# Substitutions in a minibinder against a DUF1284 domain-containing protein

The target was a DUF1284 domain-containing protein from Clostridia.

Target sequence: MIKLRPHHIMCFQGYEGKGYSQSFVLNMNRIHKELNEKAGLKIKIVFSTDDVCKKCPNKLSENYCSSNEKVMNLDSKVIRYLRLEEKIYTYAELVDKLSLSINGKIMDDVCGKCEWYKTSKCRANILNLAKGKIEL

Starting binder sequence: SFKAVRRELRRLYRASKKSEKGAKRFARRALRILDRIYKAGGIYTEKEAKILRAAYVAARRLWRKYFLNQ

The two are predicted to dock like this:
């Protein structure tokens, strides 16, 4: 079962294969593929290091990274915005929570200092979800 | 098959834009269809999985509006 910390849910909405290192990118690609191909995929929300962190060069120990205070603060924001609990969700439920709760101001607050945010489609993708632009 | 599922979801969604009765019907039936698919699991193309999630989001939005008064 894939484990994700709260702010990593946001990262996958505009993920385009960019990251800290080759091993990090390969791991992100694997998780991204599962998120986009497996119907009914269950995600364990965790409030510390997750499956993305496992290959992150900034990870220092099982529950700590070199930017730990910063990323815990980002998680706290996402928990509050999405009203997340530390439990199992389906990915569809998480996407629904994003569509209900997230706008451009919130995206800028959470992701605004991300190295890849300005060049990604993340903001546009989430805003389209929030507007209810649904193609069936 | 996925093609049949997409066709039914699309038919229900189009009707949902025409009336409150259609919207309630879409919310109920789409969530029932998606619950079966998600419980069964399976591998879909990225496009197919996005269509299922989009239908889920649309159905949940109407469910909250008409059955949870939100």
């Amino acid at each position: 079962m894939i484990k994700l910390r709260p702010h990593h849910i946001m990262c996958f909405q505009g993920y385009e294969g960019k990251g800290y290192s080759q091993s990090f990118v390969l791991n992100m690609n694997r998780i991204h593929k599962e998120l986009n191909e497996k119907a009914g995929l269950k995600i364990k929300i965790v409030f510390s290091t997750d499956d993305v962190c496992k290959k992150c060069p900034n990870k220092l120990s099982e529950n700590y990274c070199s930017s730990n205070e910063k990323v815990m603060n980002l998680d706290s924001k996402v928990i509050r915005y999405l009203r997340l609990e530390e439990k199992i969700y389906t990915y569809a439920e998480l996407v629904d929570k994003l569509s209900l709760s997230i706008n451009g101001k919130i995206m800028d607050d959470v992701c605004g200092k991300c190295e890849w945010y300005k060049t990604s489609k993340c903001r546009a993708n989430i805003l389209n979800l929030a507007k209810g632009k649904i193609e069936l | 098959s996925f093609k049949a599922v997409r066709r039914e979801l699309r038919r229900l969604y189009r009707a949902s834009k025409k009336s409150e009765k259609g919207a309630k019907r879409f919310a109920r039936r789409a969530l029932r269809i998606l619950d079966r698919i998600y419980k069964a699991g399976g591998i879909y193309t990225e496009k197919e999985a996005k269509i299922l999630r989009a239908a889920y989001v649309a159905a949940r939005r109407l469910w909250r509006k008409y059955f949870l008064n939100q």

All structures and changes in binding described here were computed, and none was measured.

## The binder's helices and connecting loop

The first mutant, Tyr13Lys/Arg64Tyr, replaced a helix 1 tyrosine that lay against target Leu136 and a helix 3 arginine that formed a salt bridge with target Asp96 and touched Leu100. For this mutant, predicted affinity declined sharply from that of the starting design. No reliable bound arrangement emerged. Loss of the aromatic packing, the charge pair or both may have been responsible.

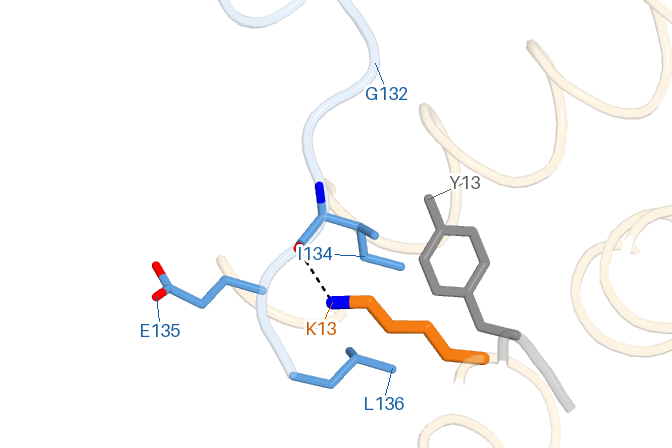
Tyr13Lys is shown with target Gly132, Ile134, Glu135 and Leu136, with the old side chain gray, the new one orange and target residues blue. Throughout, dashed lines are the polar contacts of just the one model drawn; the discussion ignores those that don't recur across predictions.

Glu46Asp shortened a helix 3 side chain that rested on target Asn36. The predicted result was a loss of binding relative to the running best, still the starting design. Asp46 sat close to target Glu37, so the shorter side chain probably held its negative charge where it was repelled.

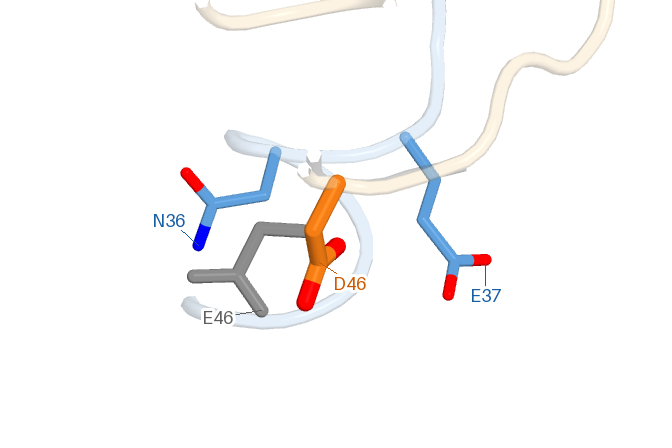
Glu46Asp is shown beside target Asn36 and Glu37.

Ala54Ile/Arg61Asp altered two helix 3 residues: an alanine in contact with target Ile134 and an arginine that grazed target Ser99, Leu129, Ala130 and Gly132. The prediction was a much worse binder. The mutant could not be placed on the target with confidence. Isoleucine, which branches close to the backbone, may have fitted poorly, or the charge reversal may have been unfavorable; the two effects were not separated.

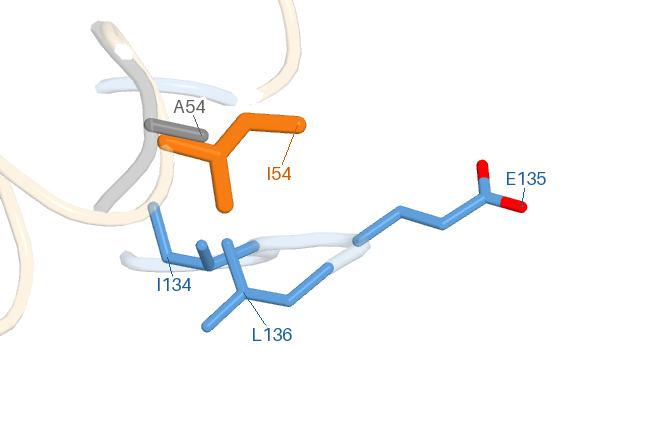
Ala54Ile, laid onto the earlier design's pose, is shown with target Ile134, Glu135 and Leu136.

Ile43Ser replaced a residue that leaned on target Lys38 from the loop between binder helices 2 and 3. The model expected binding to fall. Ser43 only brushed target Glu37 and Lys38, although binder Ile51 gained contact with target Leu136. Serine was probably too small to cover the nonpolar stem of the lysine.

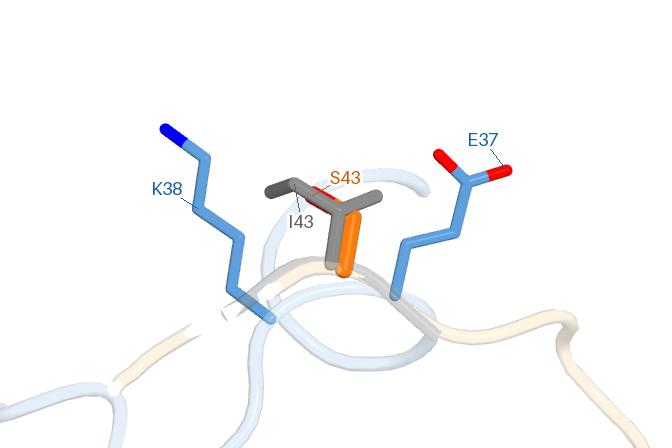
Ile43Ser is shown beside target Glu37 and Lys38.

Phe26Arg put a charge in helix 2, where the phenylalanine had made only marginal contact with target Leu136. Predicted binding went down steeply, and no dependable complex was obtained. So small a contact did not explain the loss, though the ring may have helped hold the binder's helices together.

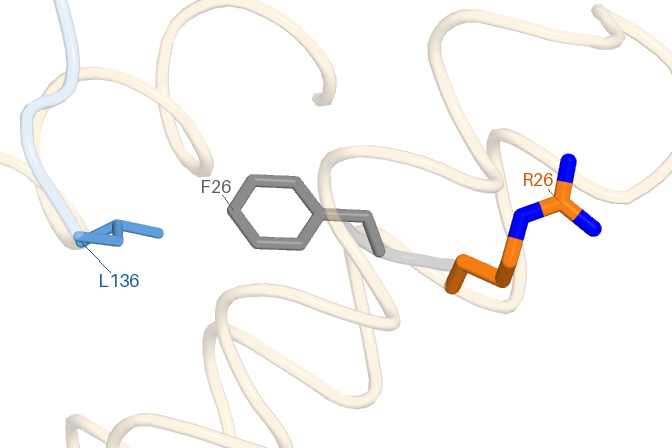
Phe26Arg is shown with target Leu136.

Tyr56Met removed a helix 3 ring that lay across target Ala92 and Asp96. For this mutant, computed affinity declined greatly. Its position on the target was uncertain, but a flexible methionine plausibly could not replace the broad, rigid face that tyrosine presented to the target helix.

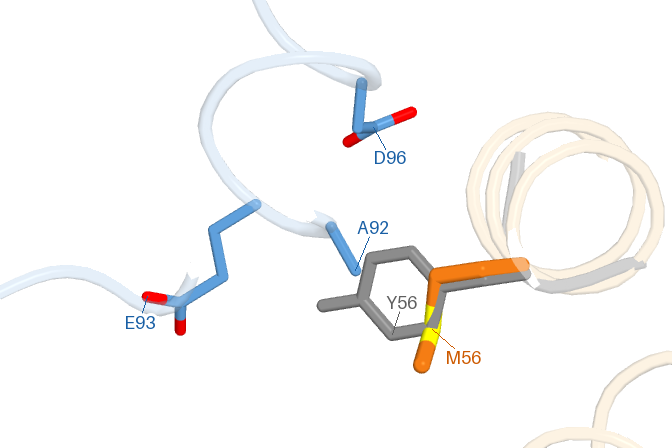
Tyr56Met, laid onto the earlier design's pose, is shown with target Ala92, Glu93 and Asp96.

## Around target Asn36 and Ile134

Ile43Tyr put an aromatic residue in place of the loop isoleucine that touched target Lys38. The result was a predicted gain in binding over the running best. Tyr43 packed against target Glu34, Glu37 and Lys38 and hydrogen-bonded to Glu34, while binder Ile51 picked up target Leu136. That Ile51 contact had also appeared with serine, so the wider reach of tyrosine was the likelier cause. The substitution was carried forward.

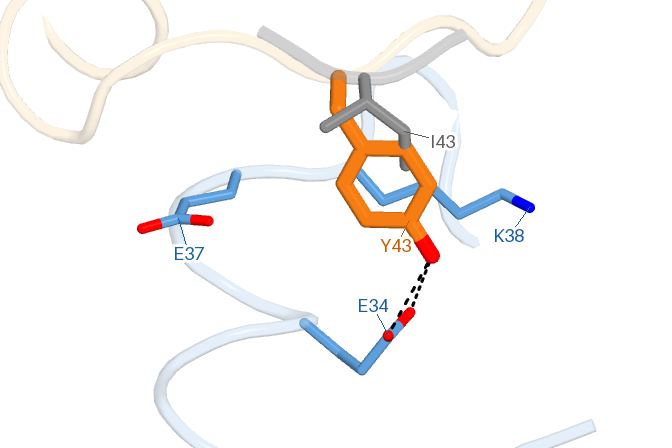
Ile43Tyr is shown with target Glu34, Glu37 and Lys38.

Ala49Ser added a hydroxyl to a helix 3 residue that scarcely reached target Asn36 and Glu37. The prediction was a better binder. Ser49 hydrogen-bonded to the backbone of target Asn36, and binder Arg53 gained packing against target Val95, although binder Tyr43 lost its hydrogen bond and packing with target Glu34. A small polar group apparently suited this spot beside the target backbone, and Ser49 was kept.

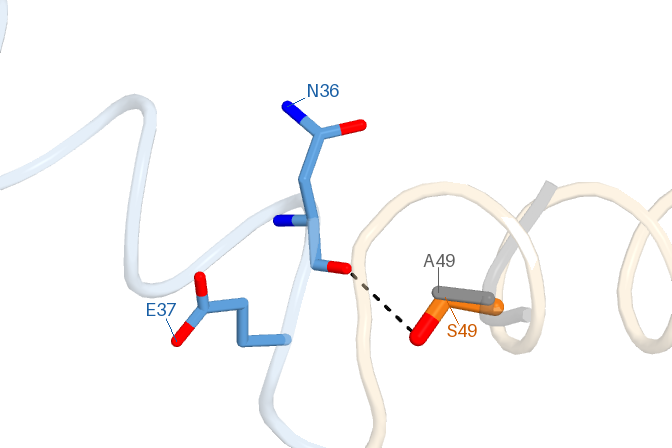
Ala49Ser is shown beside target Asn36 and Glu37.

Glu46Ser/Ala54Leu changed the glutamate resting on target Asn36 and the alanine resting on target Ile134. The model expected binding to rise. Ser46 only skimmed target Asn36 and Glu37, while Leu54 maintained the contact with Ile134. Elsewhere, binder Tyr13 gained a hydrogen bond to the backbone of target Ile134, binder Phe26 settled against target Leu136, and binder Tyr43 recovered its hydrogen bond to target Glu34. Binder Arg6 and Ile51 no longer packed against target Leu136, nor binder Arg53 against target Val95. Removing a negative charge near target Glu37 and adding nonpolar bulk near Ile134 could each have helped, but neither was tested alone. Both substitutions joined the running best.

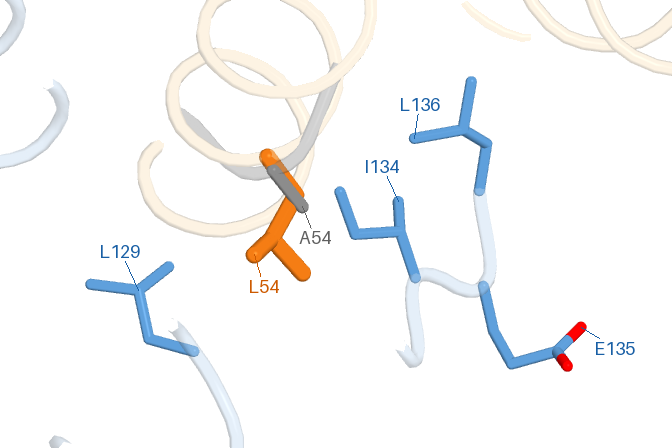
Ala54Leu is shown with target Leu129, Ile134, Glu135 and Leu136.

## The target's C-terminal segment

Leu9Ala trimmed a helix 1 residue that lightly touched target Leu136. Predicted binding stayed about where it was. Ala9 made similarly faint contact, suggesting that the larger side chain had added little at the interface. The running best retained leucine.

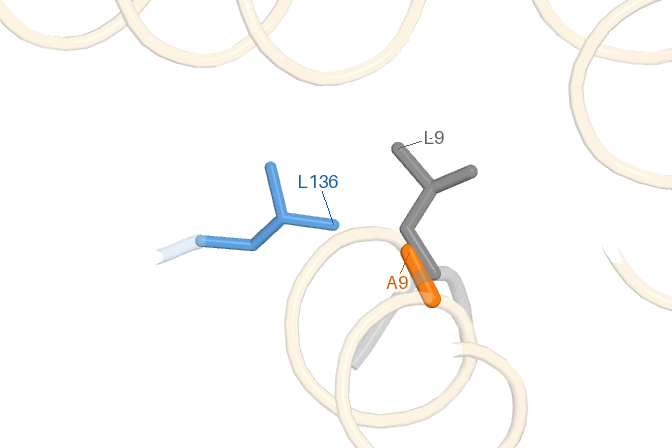
Leu9Ala is shown with target Leu136.

Arg6Leu replaced another helix 1 residue at the fringe of target Leu136. For this mutant, modelled affinity held roughly steady. Leu6 made no persistent contact with the target, so the position appeared peripheral, and the substitution was not adopted.

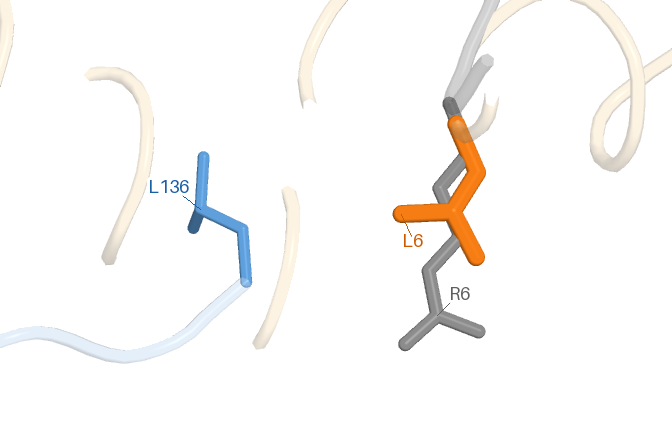
Arg6Leu is shown with target Leu136.

Arg61Tyr replaced an arginine that, in the running best, now hydrogen-bonded to the backbone of target Leu129 and Ala130. The computed result was a loss of binding relative to that design. Tyr61 found no stable partner, and binder Val57 lost contact with target Ile134. Arginine's long reach and multiple hydrogen-bond donors probably suited the carbonyls exposed at the end of the target helix.

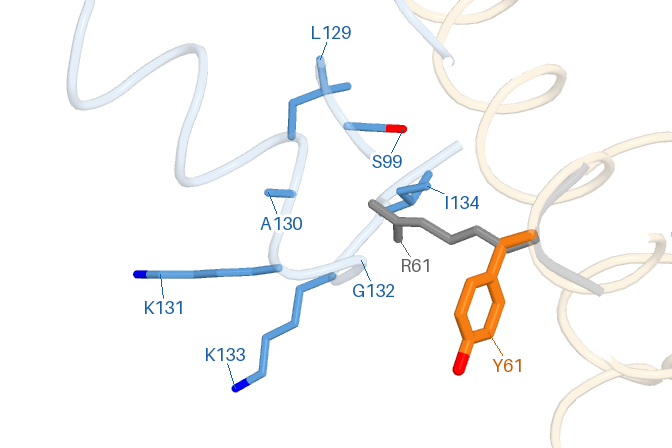
Arg61Tyr is shown with target Ser99 and the stretch from Leu129 to Ile134.

## Target Asp96 and the Asn36 to Gly40 stretch

Arg60Thr removed a helix 3 arginine that lay against target Asp96 and formed a salt bridge with it. The prediction was a worse binder. Thr60 hydrogen-bonded to the same aspartate, while binder Arg61 lost its bond to the backbone of target Ala130. A neutral hydrogen bond seemed a poor substitute for the charge pair and its packing.

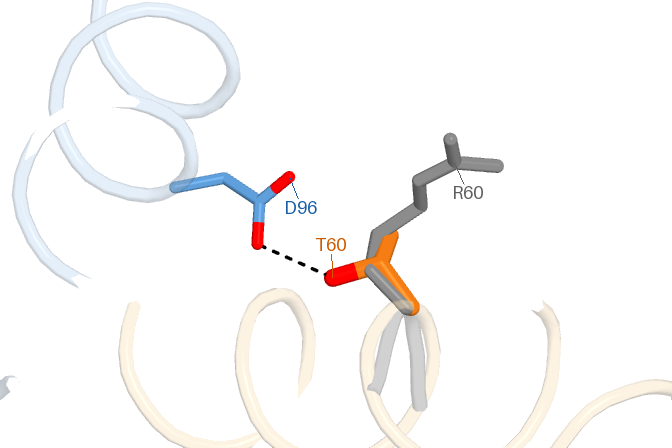
Arg60Thr is shown with target Asp96.

Ser46Ala took the hydroxyl from a binder residue in glancing contact with target Asn36 and Glu37. The model expected binding to hold at about the same level. Ala46 touched both residues just as lightly, which suggested that the hydroxyl was dispensable. Serine remained in the running best.

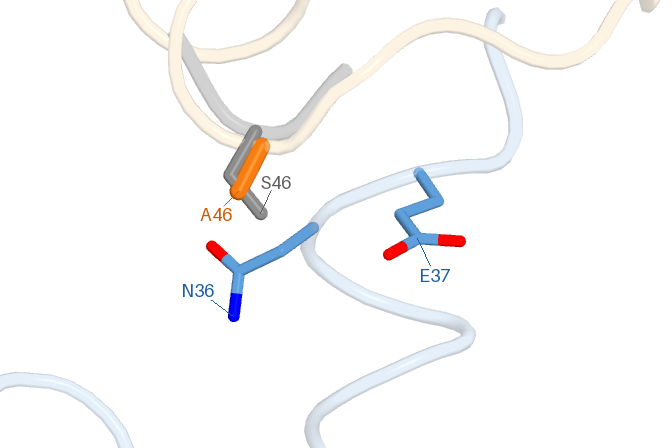
Ser46Ala is shown beside target Asn36 and Glu37.

Tyr38Asp replaced a helix 2 ring that covered target Ala39, Gly40 and Ala92. Predicted binding stayed essentially level. Asp38 touched target Gly40 and hydrogen-bonded to its backbone, while binder Val57 lost contact with target Val95. The new bond may have offset the lost packing, or the position may have mattered little. The substitution was not kept.

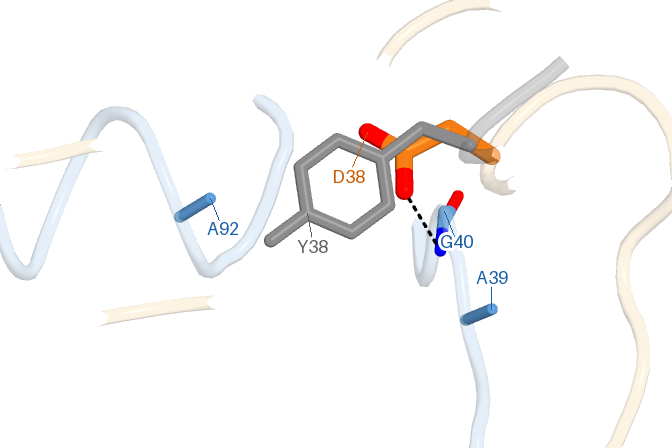
Tyr38Asp is shown with target Ala39, Gly40 and Ala92.

Tyr38Phe removed only the hydroxyl from the same ring over target Ala39, Gly40 and Ala92. For this mutant, predicted affinity was about unchanged. Phe38 preserved those contacts, although binder Val57 drew away from target Leu129. The hydroxyl appeared unnecessary, but its removal offered no advantage, and tyrosine stayed.

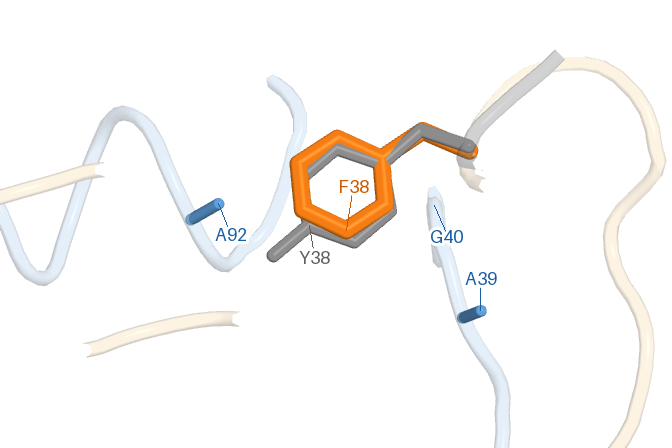
Tyr38Phe is shown with target Ala39, Gly40 and Ala92.

Ser49Leu replaced the binder serine that hydrogen-bonded to the backbone of target Asn36. The predicted result was weaker binding than for the running best. Leu49 spread over target Asn36, Glu37, Lys38 and Ala39, but its side chain could not form that bond. As in the comparison with alanine, a well-placed hydroxyl seemed to be worth more here than nonpolar contact.

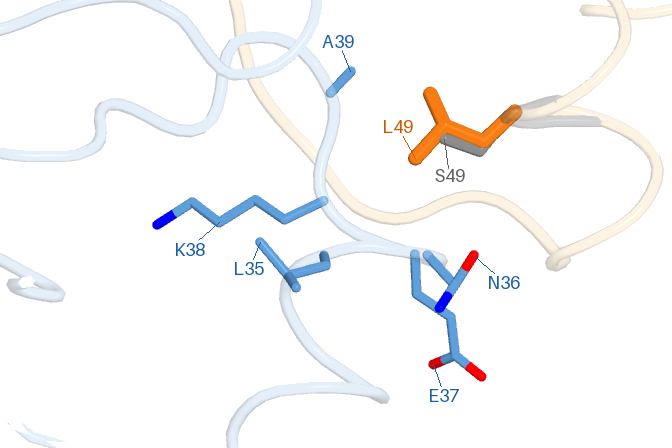
Ser49Leu is shown with target Leu35, Asn36, Glu37, Lys38 and Ala39.

## The interface as a whole

The best design overall was Ile43Tyr/Glu46Ser/Ala49Ser/Ala54Leu. It was predicted to bind far better than the starting design, and its interface was modelled with confidence.

Final binder sequence: SFKAVRRELRRLYRASKKSEKGAKRFARRALRILDRIYKAGGYYTSKESKILRLAYVAARRLWRKYFLNQ

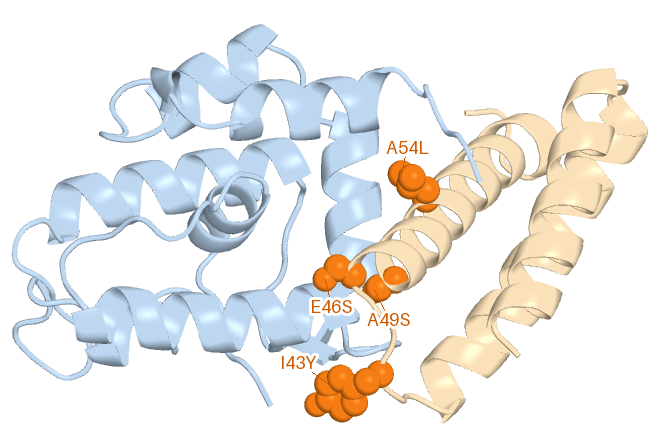
The final complex is shown with the target pale blue, the binder pale orange and the side chains that differ from the start as orange spheres.

The predictions favored a binder that engaged three parts of the target. At the target helix bearing Ala92 and Asp96, they favored an aromatic ring at binder position 56 and a positive charge at 60. Binder Arg64 also paired with target Asp96, although it was never changed alone.

At the target's C-terminal segment, they favored arginine at binder position 61 to bond with the backbone. Binder Tyr13, Phe26 and Leu54 supplied nonpolar cover for target Ile134 and Leu136, though the evidence for positions 13 and 54 came only from double mutants.

Along target Glu34 to Gly40, they favored tyrosine at binder position 43, a small hydrogen-bonding residue at 49 and a small neutral one at 46. Binder Gly42, Tyr44 and Arg53 also hydrogen-bonded to the backbone of this stretch but were not varied. Binder positions 6, 9 and 38 tolerated the substitutions tried.

The predictions argued against aspartate at binder position 46, arginine at 26, a flexible methionine at 56, shrinking 43 to serine, enlarging 49 to leucine, and giving up the arginine contacts at 60 or 61.